# Designing an antibody Fv against the CdiI immunity protein

The binding site on this bacterial CdiI immunity protein domain-containing protein mixes acidic side chains, aromatic rings and exposed backbone across helices and loops. A binder must replace the water around the polar groups with partners of its own while fitting closely against the nonpolar ones.

Target sequence: MTPVEIEDLRQFFGAYFHQDWCLDANEPDQIVQQYLSEGRSLKELTRLALLIEKYAELMDDDSALERALFSDLWCYYMPSADGLAAHAWLRHVASLLKATK

Starting Fv: VH: QVQLQQSGPGLVKPSQTLSLTCGISGDSISITKVKWNWLRQSPSRGLEWLGRTVYRSRWKNDYAVSMKSRITINPDTSRNQFSLQLNSVTPEDTAVYYCARRPYEVKSSELRLQVVWGRGTLVTVSS VL: QSVLTQPPSASGTPGQRVTISCSGSSSNIERGGVNWYQQVPGKPPKLLIYYDSRRSSGVSDRFSGSKSGTSASLAISGLQSEDEADYYCEAMDPSIKELVFGGGTKLTVL

Backbone model:
């Protein structure tokens, strides 16, 4: 992935799943709904969903992907803390972004 | 330069309401991805987070559980300020009160990334 | 009683490296990012470190932050007399829905 693509992912994961995100919402899906409530275009949502799916395919190992979310994208949500595989969580987030009209 | 200007009385009697105001210069209170916080500091309790207000599609307030029954934070977009009200104060509420700008933006703009605290207001609760 | 535990004091001589610890739990430091603040007496806290290890704009690279498990650390290299201040750590604690702070560490430069 290009540096611009990684920065776009960081602007989503780092800004919304920021260091204090658990004070914003009780569940990670509520954070995605907060993002959606801020007036997003279909083009923006489609692009973000595709970038998330592309990023998830860079690594086969769920633990490595979770560490990369934290270290590279500044994402402070740990899917494993909820018993979720990082790949499954990222596919879920992408599906929420694509489902919105 | 973002700056926060605090105002309000420094002496409050027990059982009354503590009221403070935080004016914002160099920024808009409606800026995205910024949370506007109240905190306090005392020798006995140290630093304590009291609560915050944030604008997303509407204003949302979050309060420390310990303060929730007594605290109100109000944004005022027309005056570009936000206020703190703490009801039914006791001497335990004596502290230096701070307002603070706490962004959660990761963009490169240095202005949007500024964490800024007000100078503090000593509030003494005493008869 | 602070939710996050810091040593009440630390000291060093000019040019030395000093570390200040911040001990929390799986409900706070392990779940969220750690901020570090410097507070000179009579002044408000100033942010040094956020997201565990990122320096705030204008903060010297002599300051560094790290986190492992439920503990965080602030390191100050090349200690200078102007580093004499109180230092506080901060993290979110979702179990009580608050931002929580350490009790502070008073750093003395000998």
């Amino acid at each position: 992935m290009t540096p611009v693509e990684i920065e776009d992912l960081r602007q989503f994961f780092g800004a919304y799943f920021h260091q204090d995100w658990c004070l914003d919402a009780n569940e990670p899906d509520q954070i995605v709904q907060q993002y959606l409530s801020e007036g997003r275009s279909l083009k923006e949502l489609t692009r973000l969903a595709l970038l998330i799916e592309k990023y998830a395919e860079l690594m086969d190992d769920d633990s490595a992907l979770e560490r990369a979310l934290f270290s590279d994208l500044w994402c402070y949500y740990m899917p494993s803390a909820d018993g979720l595989a990082a790949h499954a969580w990222l596919r879920h987030v992408a599906s929420l972004l694509k489902a919105t009209k | 330069q973002v700056q926060l200007q605090q105002s309000g009385p420094g002496l409050v009697k027990p059982s009354q309401t503590l009221s403070l105001t935080c004016g914002i210069s160099g920024d808009s209170i409606s800026i995205t991805k910024v949370k506007w916080n109240w905190l306090r500091q005392s020798p006995s309790r140290g630093l304590e987070w009291l609560g915050r207000t944030v604008y997303r599609s509407r204003w949302k307030n979050d309060y420390a559980v310990s303060m929730k029954s007594r605290i109100t934070i109000n944004p005022d977009t027309s005056r570009n300020q936000f206020s703190l009200q703490l009801n039914s104060v006791t001497p335990e509420d004596t502290a230096v009160y701070y307002c603070a700008r706490r962004p959660y933006e990761v963009k490169s703009s240095e202005l949007r990334l500024q964490v800024v605290w007000g100078r503090g207001t000593l509030v003494t609760v005493s008869s | 009683q602070s939710v996050l535990t810091q040593p009440p004091s630390a000291s060093g001589t000019p040019g030395q490296r000093v570390t200040i610890s911040c001990s929390g739990s799986s409900s706070n430091i392990e779940r969220g990012g750690v901020n570090w603040y410097q507070q000179v007496p009579g002044k408000p806290p100033k942010l040094l470190i956020y997201y565990d290890s990122r320096r705030s704009s204008g903060v010297s690279d002599r300051f560094s932050g790290s986190k492992s498990g439920t503990s965080a650390s602030l390191a100050i290299s090349g200690l200078q007399s102007e580093d004499e201040a109180d230092y506080y750590c901060e993290a979110m604690d979702p179990s009580i829905k608050e931002l929580v702070f350490g009790g502070g560490t008073k750093l003395t430069v000998l």

Every structure and binding outcome here is computed by a model that evaluates predicted interfaces, and none is measured. Numbering is sequential along each chain and follows no antibody scheme. Binder residues are marked heavy or light, and unmarked residues are the target's. A script chooses the changes, and each mutant is built on the current lead and compared with it.

## 1. Heavy Lys35

The first mutant has arginine in place of heavy Lys35, a CDR-H1 residue that hydrogen-bonds to His18 and forms a salt bridge with Asp24. Predicted binding is stronger, and this becomes the current lead.

Arginine keeps the salt bridge and gives up the His18 bond. In CDR-H3, heavy Ser109 gains hydrogen bonds to Glu7 and heavy Leu111 reaches Trp74. The broad guanidinium group may suit the carboxylate better than an amine does, though the benefit could also be indirect.

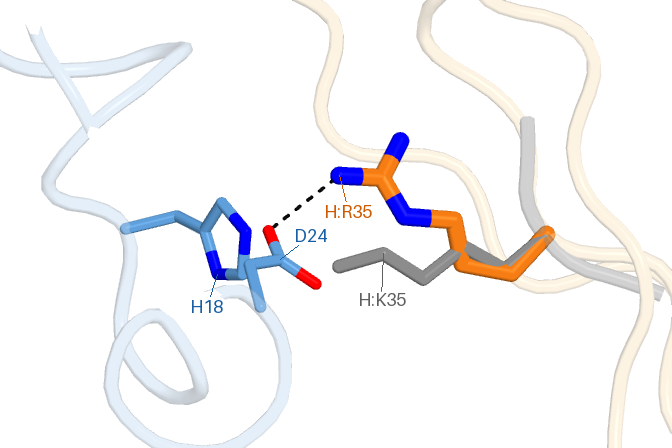
Arginine in place of heavy Lys35 near His18 and Asp24, with the old side chain gray, the new one orange and target residues blue. Only one of the repeated predictions is pictured each time, with dashes for its possible hydrogen bonds; a bond that most other predictions lack is treated as absent in the text.

## 2. Light Tyr51 and Lys97

This mutant has phenylalanine in place of light Tyr51 (CDR-L2) and glutamine in place of light Lys97 (CDR-L3). The tyrosine lies against Gln19, Trp74 and Tyr76 and hydrogen-bonds to the Trp74 backbone, while the lysine bonds to Asn26 and the backbone of Cys22 and Ala25. Predicted binding is much weaker.

Phenylalanine keeps the aromatic contacts but has no hydroxyl for the Trp74 bond, and glutamine loses Ala25. Either loss could matter.

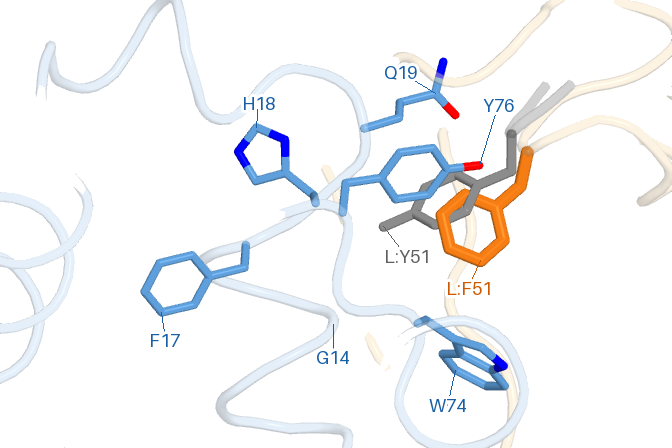
Phenylalanine in place of light Tyr51, with His18, Gln19, Trp74 and Tyr76.

## 3. Heavy Arg35 and light Pro94

Here asparagine is in place of heavy Arg35, a salt-bridge partner of Asp24, and leucine is in place of light Pro94, which rests on Cys22 from CDR-L3. The mutant is predicted to bind far more weakly.

Leucine still meets Cys22, but the short, neutral asparagine only grazes Leu23. The missing charge pair is a plausible cause, although heavy Arg56 picks up Asp24 and the leucine may share the blame.

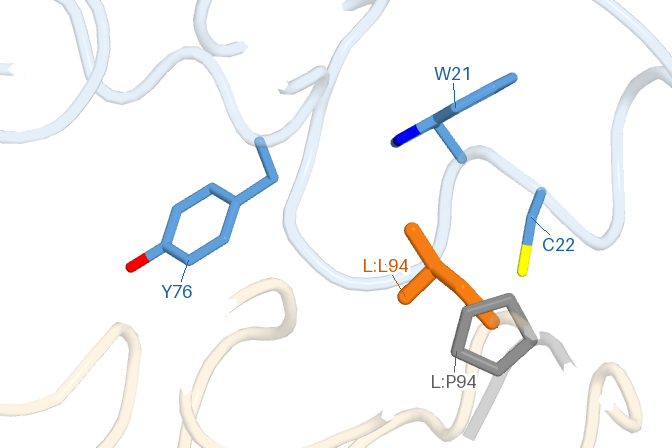
Leucine in place of light Pro94 near Trp21, Cys22 and Tyr76, with the old binder overlaid on the new pose.

## 4. Heavy Ser108 and Ser109

CDR-H3 receives glutamate in place of heavy Ser108, which brushes Glu7, and tryptophan in place of heavy Ser109, which hydrogen-bonds to it. Predicted binding is essentially unchanged, and the current lead stays.

Neither new side chain holds a lasting contact, while heavy Lys107 settles against Glu7 and Gln11. The serine's bonds appear dispensable, perhaps because water serves this exposed edge just as well.

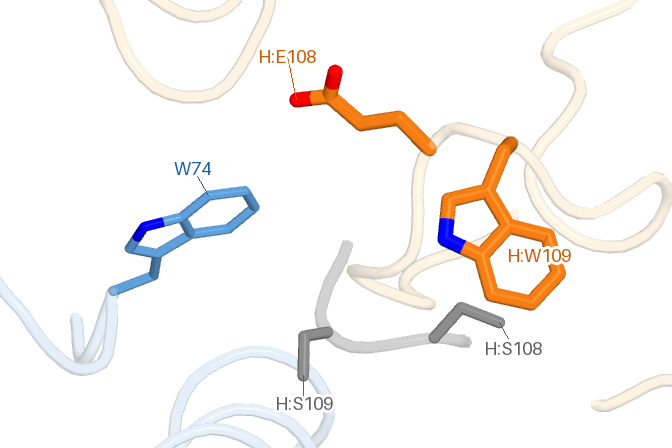
Glutamate in place of heavy Ser108 and tryptophan in place of heavy Ser109, with Trp74 and the old binder overlaid on the new pose.

## 5. Light Asp52 and Arg54

In CDR-L2, this mutant has isoleucine in place of light Asp52, which hydrogen-bonds to Tyr76, and histidine in place of light Arg54, which leans on Trp74. Predicted binding is sharply reduced.

Isoleucine cannot make the polar bond and only skims Met78, while histidine meets Phe70. The binder shifts, and heavy Arg35 trades Asp24 for Asp20. The old pair probably helps position the Fv.

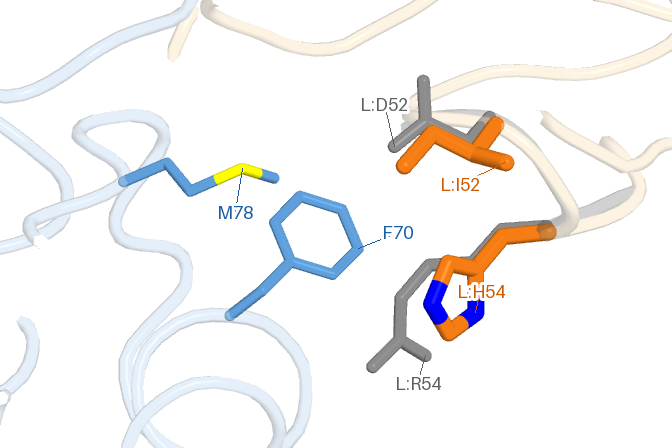
Isoleucine in place of light Asp52 and histidine in place of light Arg54 near Phe70 and Met78, with the old binder overlaid on the new pose.

## 6. Light Tyr51 and Lys97

The changes are glutamine in place of light Tyr51, which spans Gln19, Trp74 and Tyr76, and threonine in place of light Lys97, which bonds to Cys22, Ala25 and Asn26. Together they are computed to be highly unfavorable.

Glutamine stays beside Gln19 and Tyr76 but loses Trp74. Threonine touches Leu23 and makes none of the lysine's hydrogen bonds, presumably for lack of reach. The two effects cannot be separated.

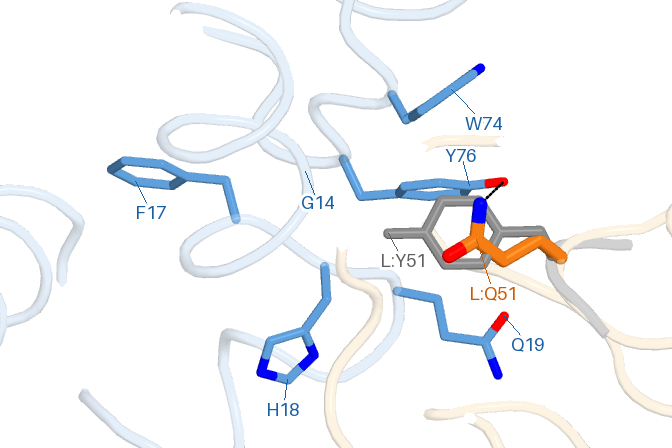
Glutamine in place of light Tyr51, with His18, Gln19, Trp74 and Tyr76.

## 7. Heavy Lys33 and light Arg54

This mutant carries alanine in place of heavy Lys33, which lies along Ala15 and Tyr16 from CDR-H1, and lysine in place of light Arg54, a neighbor of Trp74. Predicted binding is weaker.

Neither replacement stays in touch with the target. Alanine lacks lysine's long hydrocarbon stem, and lysine lacks arginine's flat end, so lost surface contact is a likely explanation.

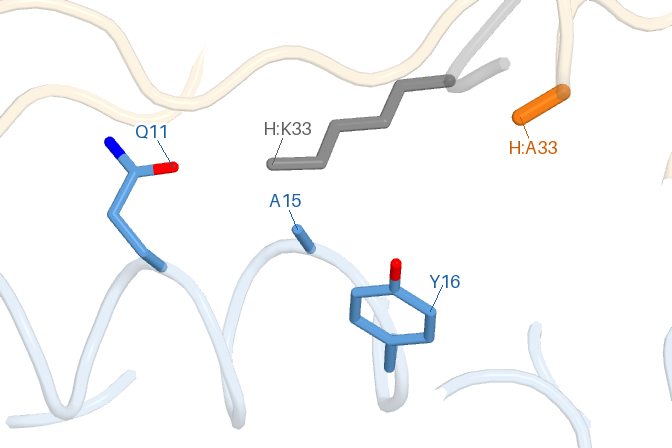
Alanine in place of heavy Lys33, with Gln11, Ala15 and Tyr16.

## 8. Heavy Glu110 and light Pro94

Glycine goes in place of heavy Glu110, a CDR-H3 residue at the fringe of Trp74, and arginine in place of light Pro94, which rests on Cys22. Predicted binding is improved, and both changes enter the current lead.

The new residues have the same neighbors as the old, so their contacts do not explain the gain. Elsewhere, heavy Arg56 pairs with Asp24 and heavy Ser109 releases Glu7. Both changes make the binder more positive, which may suit this acidic surface.

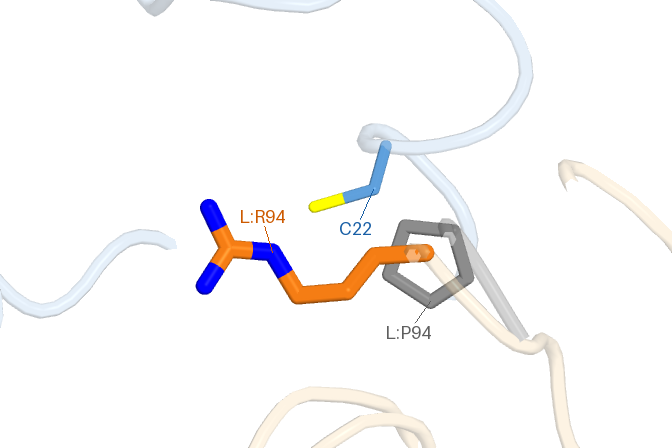
Arginine in place of light Pro94, beside Cys22.

## 9. Heavy Leu111 and light Asp93

The next mutant has valine in place of heavy Leu111, which sits against Trp74, and tyrosine in place of light Asp93, a CDR-L3 residue just within reach of Leu23. It is predicted to bind much more weakly.

The model finds no reliable placement, so there are no contacts to read. Valine may fall short of Trp74, or tyrosine's bulk may disturb its loop.

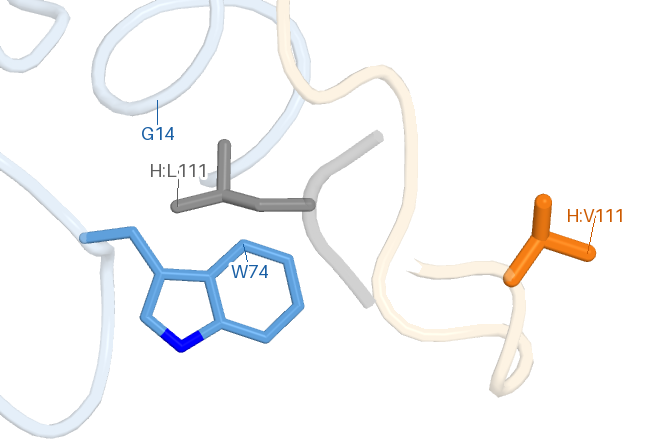
Valine in place of heavy Leu111 near Gly14 and Trp74, laid onto the earlier design's pose.

## 10. Light Gly33 and Arg94

This one places arginine in place of light Gly33, whose CDR-L1 backbone hydrogen-bonds to the backbone of Gln19, and aspartate in place of light Arg94, next to Cys22. Predicted binding is greatly reduced.

No trustworthy complex emerges. Arginine could crowd the close backbone approach, and aspartate could be repelled by the target's acids, but both ideas are conjecture.

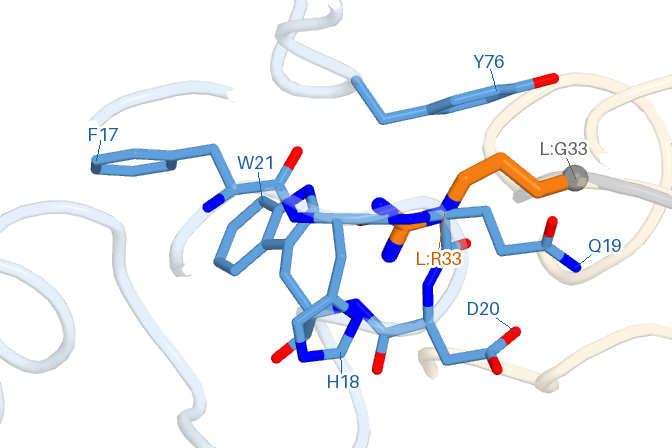
Arginine in place of light Gly33 near His18, Gln19, Asp20 and Tyr76, laid onto the earlier design's pose.

## 11. Heavy Arg102 and Leu111

Within CDR-H3, proline is in place of heavy Arg102, which forms a salt bridge with Asp20, and isoleucine is in place of heavy Leu111, which contacts Trp74. The pair is computed to be strongly unfavorable.

Both positions disengage and the binder moves, breaking the bridge between heavy Arg35 and Asp24. Proline removes a charge and restricts the backbone, while isoleucine branches closer to the main chain. Either could reshape the loop.

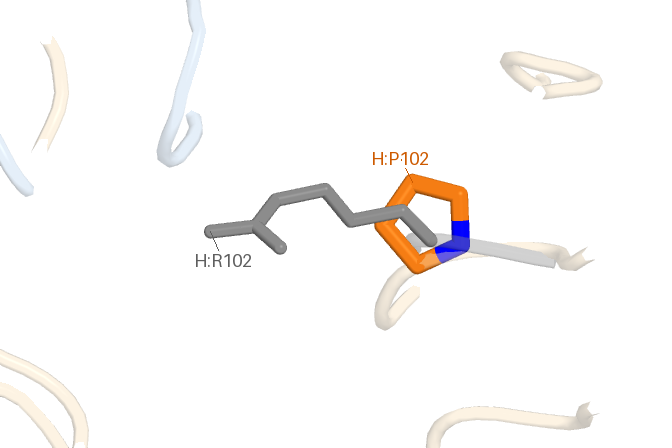
Proline in place of heavy Arg102, with the old binder overlaid on the new pose and no target residue close enough to draw.

## 12. Light Tyr51

The sole change is valine in place of light Tyr51, which now touches Gln19, Phe70, Trp74 and Tyr76 and bonds to the Trp74 backbone. Predicted binding is weaker.

Valine retains only Tyr76, and the backbone bond between light Gly33 and Gln19 also disappears. This isolates a contribution from the tyrosine, whose ring and hydroxyl seem to serve a patch that a small aliphatic group cannot cover.

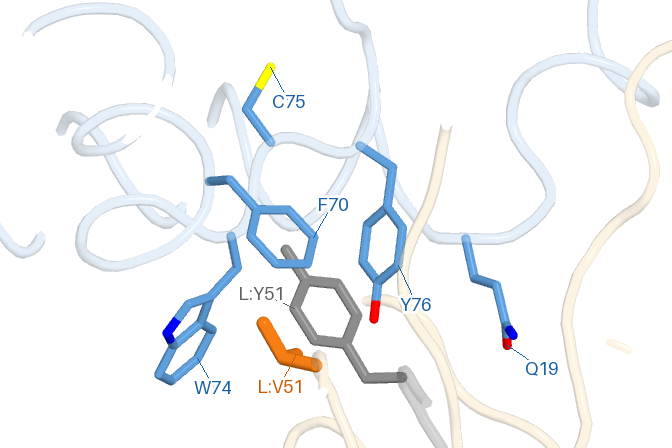
Valine in place of light Tyr51, with Gln19, Phe70, Trp74 and Tyr76.

## 13. Light Gly33

This mutant has just serine in place of light Gly33, the backbone partner of Gln19. It is predicted to bind far more weakly.

Serine meets Tyr76 and loses the Gln19 bonds. The Fv slides, and heavy Arg35 switches from Asp24 to Asp20. Since so small an addition is enough, the position probably needs glycine's lack of a side chain or its backbone freedom, which would also fit mutant 10.

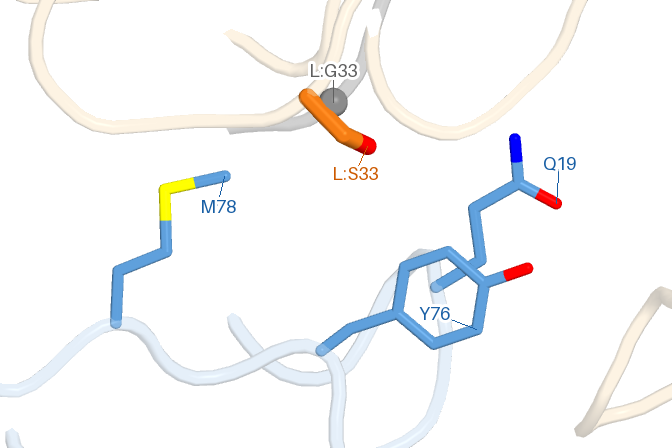
Serine in place of light Gly33 near Gln19, Tyr76 and Met78, with the old binder overlaid on the new pose.

## 14. Light Tyr51 and Lys97

Valine in place of light Tyr51, which covers Gln19 and the aromatic patch, is combined with glycine in place of light Lys97, which bonds to Cys22, Ala25 and Asn26. Predicted binding is much weaker.

The model cannot settle on a binding mode. The valine alone costs less in mutant 12, so the further decline points to position 97, at least in this background. Glycine likely removes an anchor and loosens CDR-L3.

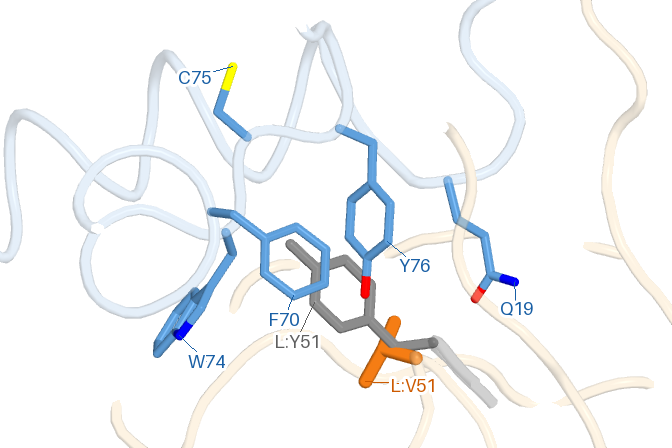
Valine in place of light Tyr51, with Gln19, Phe70, Trp74 and Tyr76.

## 15. Heavy Arg56 and light Met92

This mutant has glutamine in place of heavy Arg56 (CDR-H2), which pairs with Asp24 and hydrogen-bonds to Gln34. It also has alanine in place of light Met92 (CDR-L3), which touches Asp20, Cys22 and Leu23. It is predicted to bind more tightly and becomes the current lead.

Glutamine rests against Gln34, and alanine keeps Asp20 and Leu23. Heavy Lys60 now bonds to Gln34, light Arg31 reaches Ala81, and light Arg94 meets Trp21. The smaller residues may let their neighbors seat better, while heavy Arg35 and heavy Arg52 still satisfy Asp24. Neither change can be credited alone.

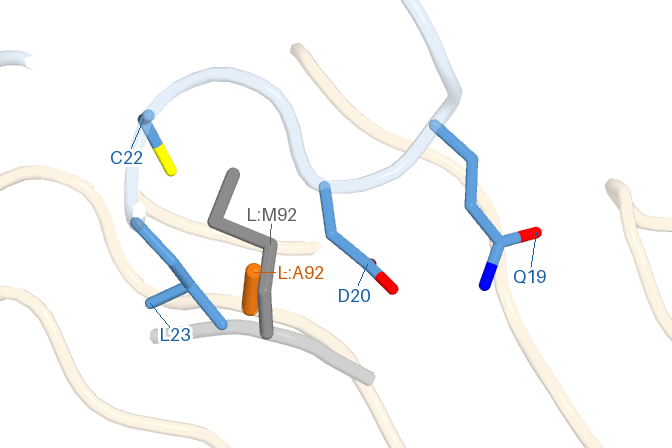
Alanine in place of light Met92, with Gln19, Asp20, Cys22 and Leu23.

## 16. Heavy Leu111 and light Gly33

Here glutamine is in place of heavy Leu111, which lies on Gly14 and Trp74, and leucine is in place of light Gly33, whose backbone bonds to Gln19. Predicted binding is severely reduced.

The polar glutamine leaves the surface, leucine lands on Tyr76 and Met78, and the Fv changes position. This resembles mutant 13, so losing glycine may be enough, and the glutamine's share is unknown.

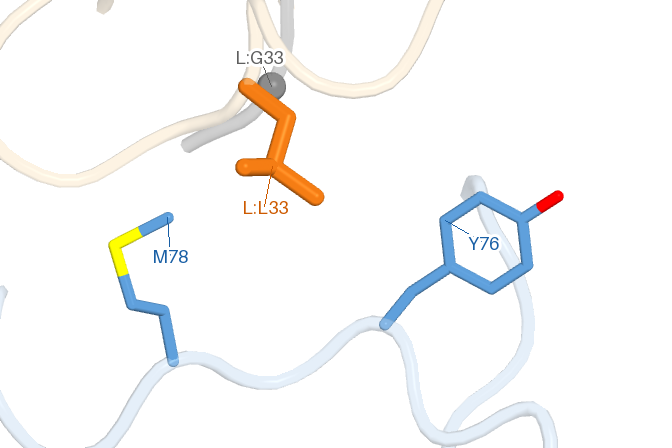
Leucine in place of light Gly33 near Tyr76 and Met78, with the old binder overlaid on the new pose.

## The resulting design

Mutant 15 is the best overall, with a confidently modelled interface and predicted binding far stronger than at the start. It carries heavy Arg35, Gln56 and Gly110, and light Ala92 and Arg94.

Final Fv: VH: QVQLQQSGPGLVKPSQTLSLTCGISGDSISITKVRWNWLRQSPSRGLEWLGRTVYQSRWKNDYAVSMKSRITINPDTSRNQFSLQLNSVTPEDTAVYYCARRPYEVKSSGLRLQVVWGRGTLVTVSS VL: QSVLTQPPSASGTPGQRVTISCSGSSSNIERGGVNWYQQVPGKPPKLLIYYDSRRSSGVSDRFSGSKSGTSASLAISGLQSEDEADYYCEAADRSIKELVFGGGTKLTVL

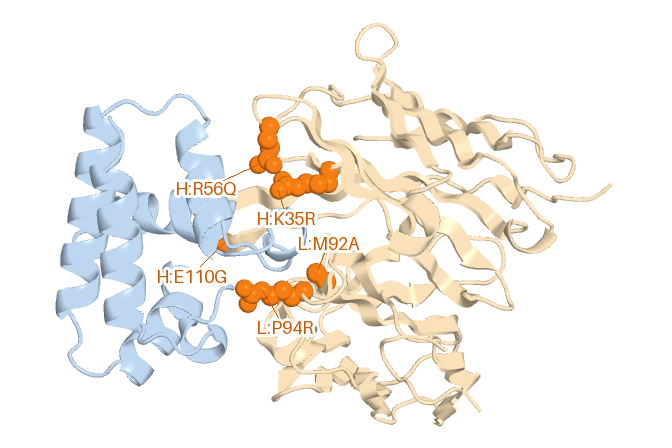
The final complex, with the target pale blue, the binder pale orange and side chains that differ from the start as orange spheres.

## What this target wants from a binder

The predictions favor long, positive side chains facing the target's acids. In the final model, heavy Arg35 and Arg52 pair with Asp24, heavy Arg102 with Asp20, and light Arg94 with Glu27 and Asp82. Not every salt bridge is needed, since heavy position 56 does well as glutamine alongside a small light Ala92.

Around Gln19 and Tyr76, they favor glycine at light 33 for the backbone hydrogen bond and tyrosine at light 51 for broad coverage, the clearest preferences from single changes apart from heavy Arg35. Evidence from paired changes also supports a hydrogen-bonding light Asp52, a long light Lys97, heavy Lys33 against Tyr16, and heavy Leu111, which covers Gly14 and Trp74 together with heavy Val106. Heavy 108 and 109 appear tolerant.

The predictions argue against any side chain at light 33, a small one at light 51 or 97 and, less certainly, removing the arginines at heavy 35 and 102.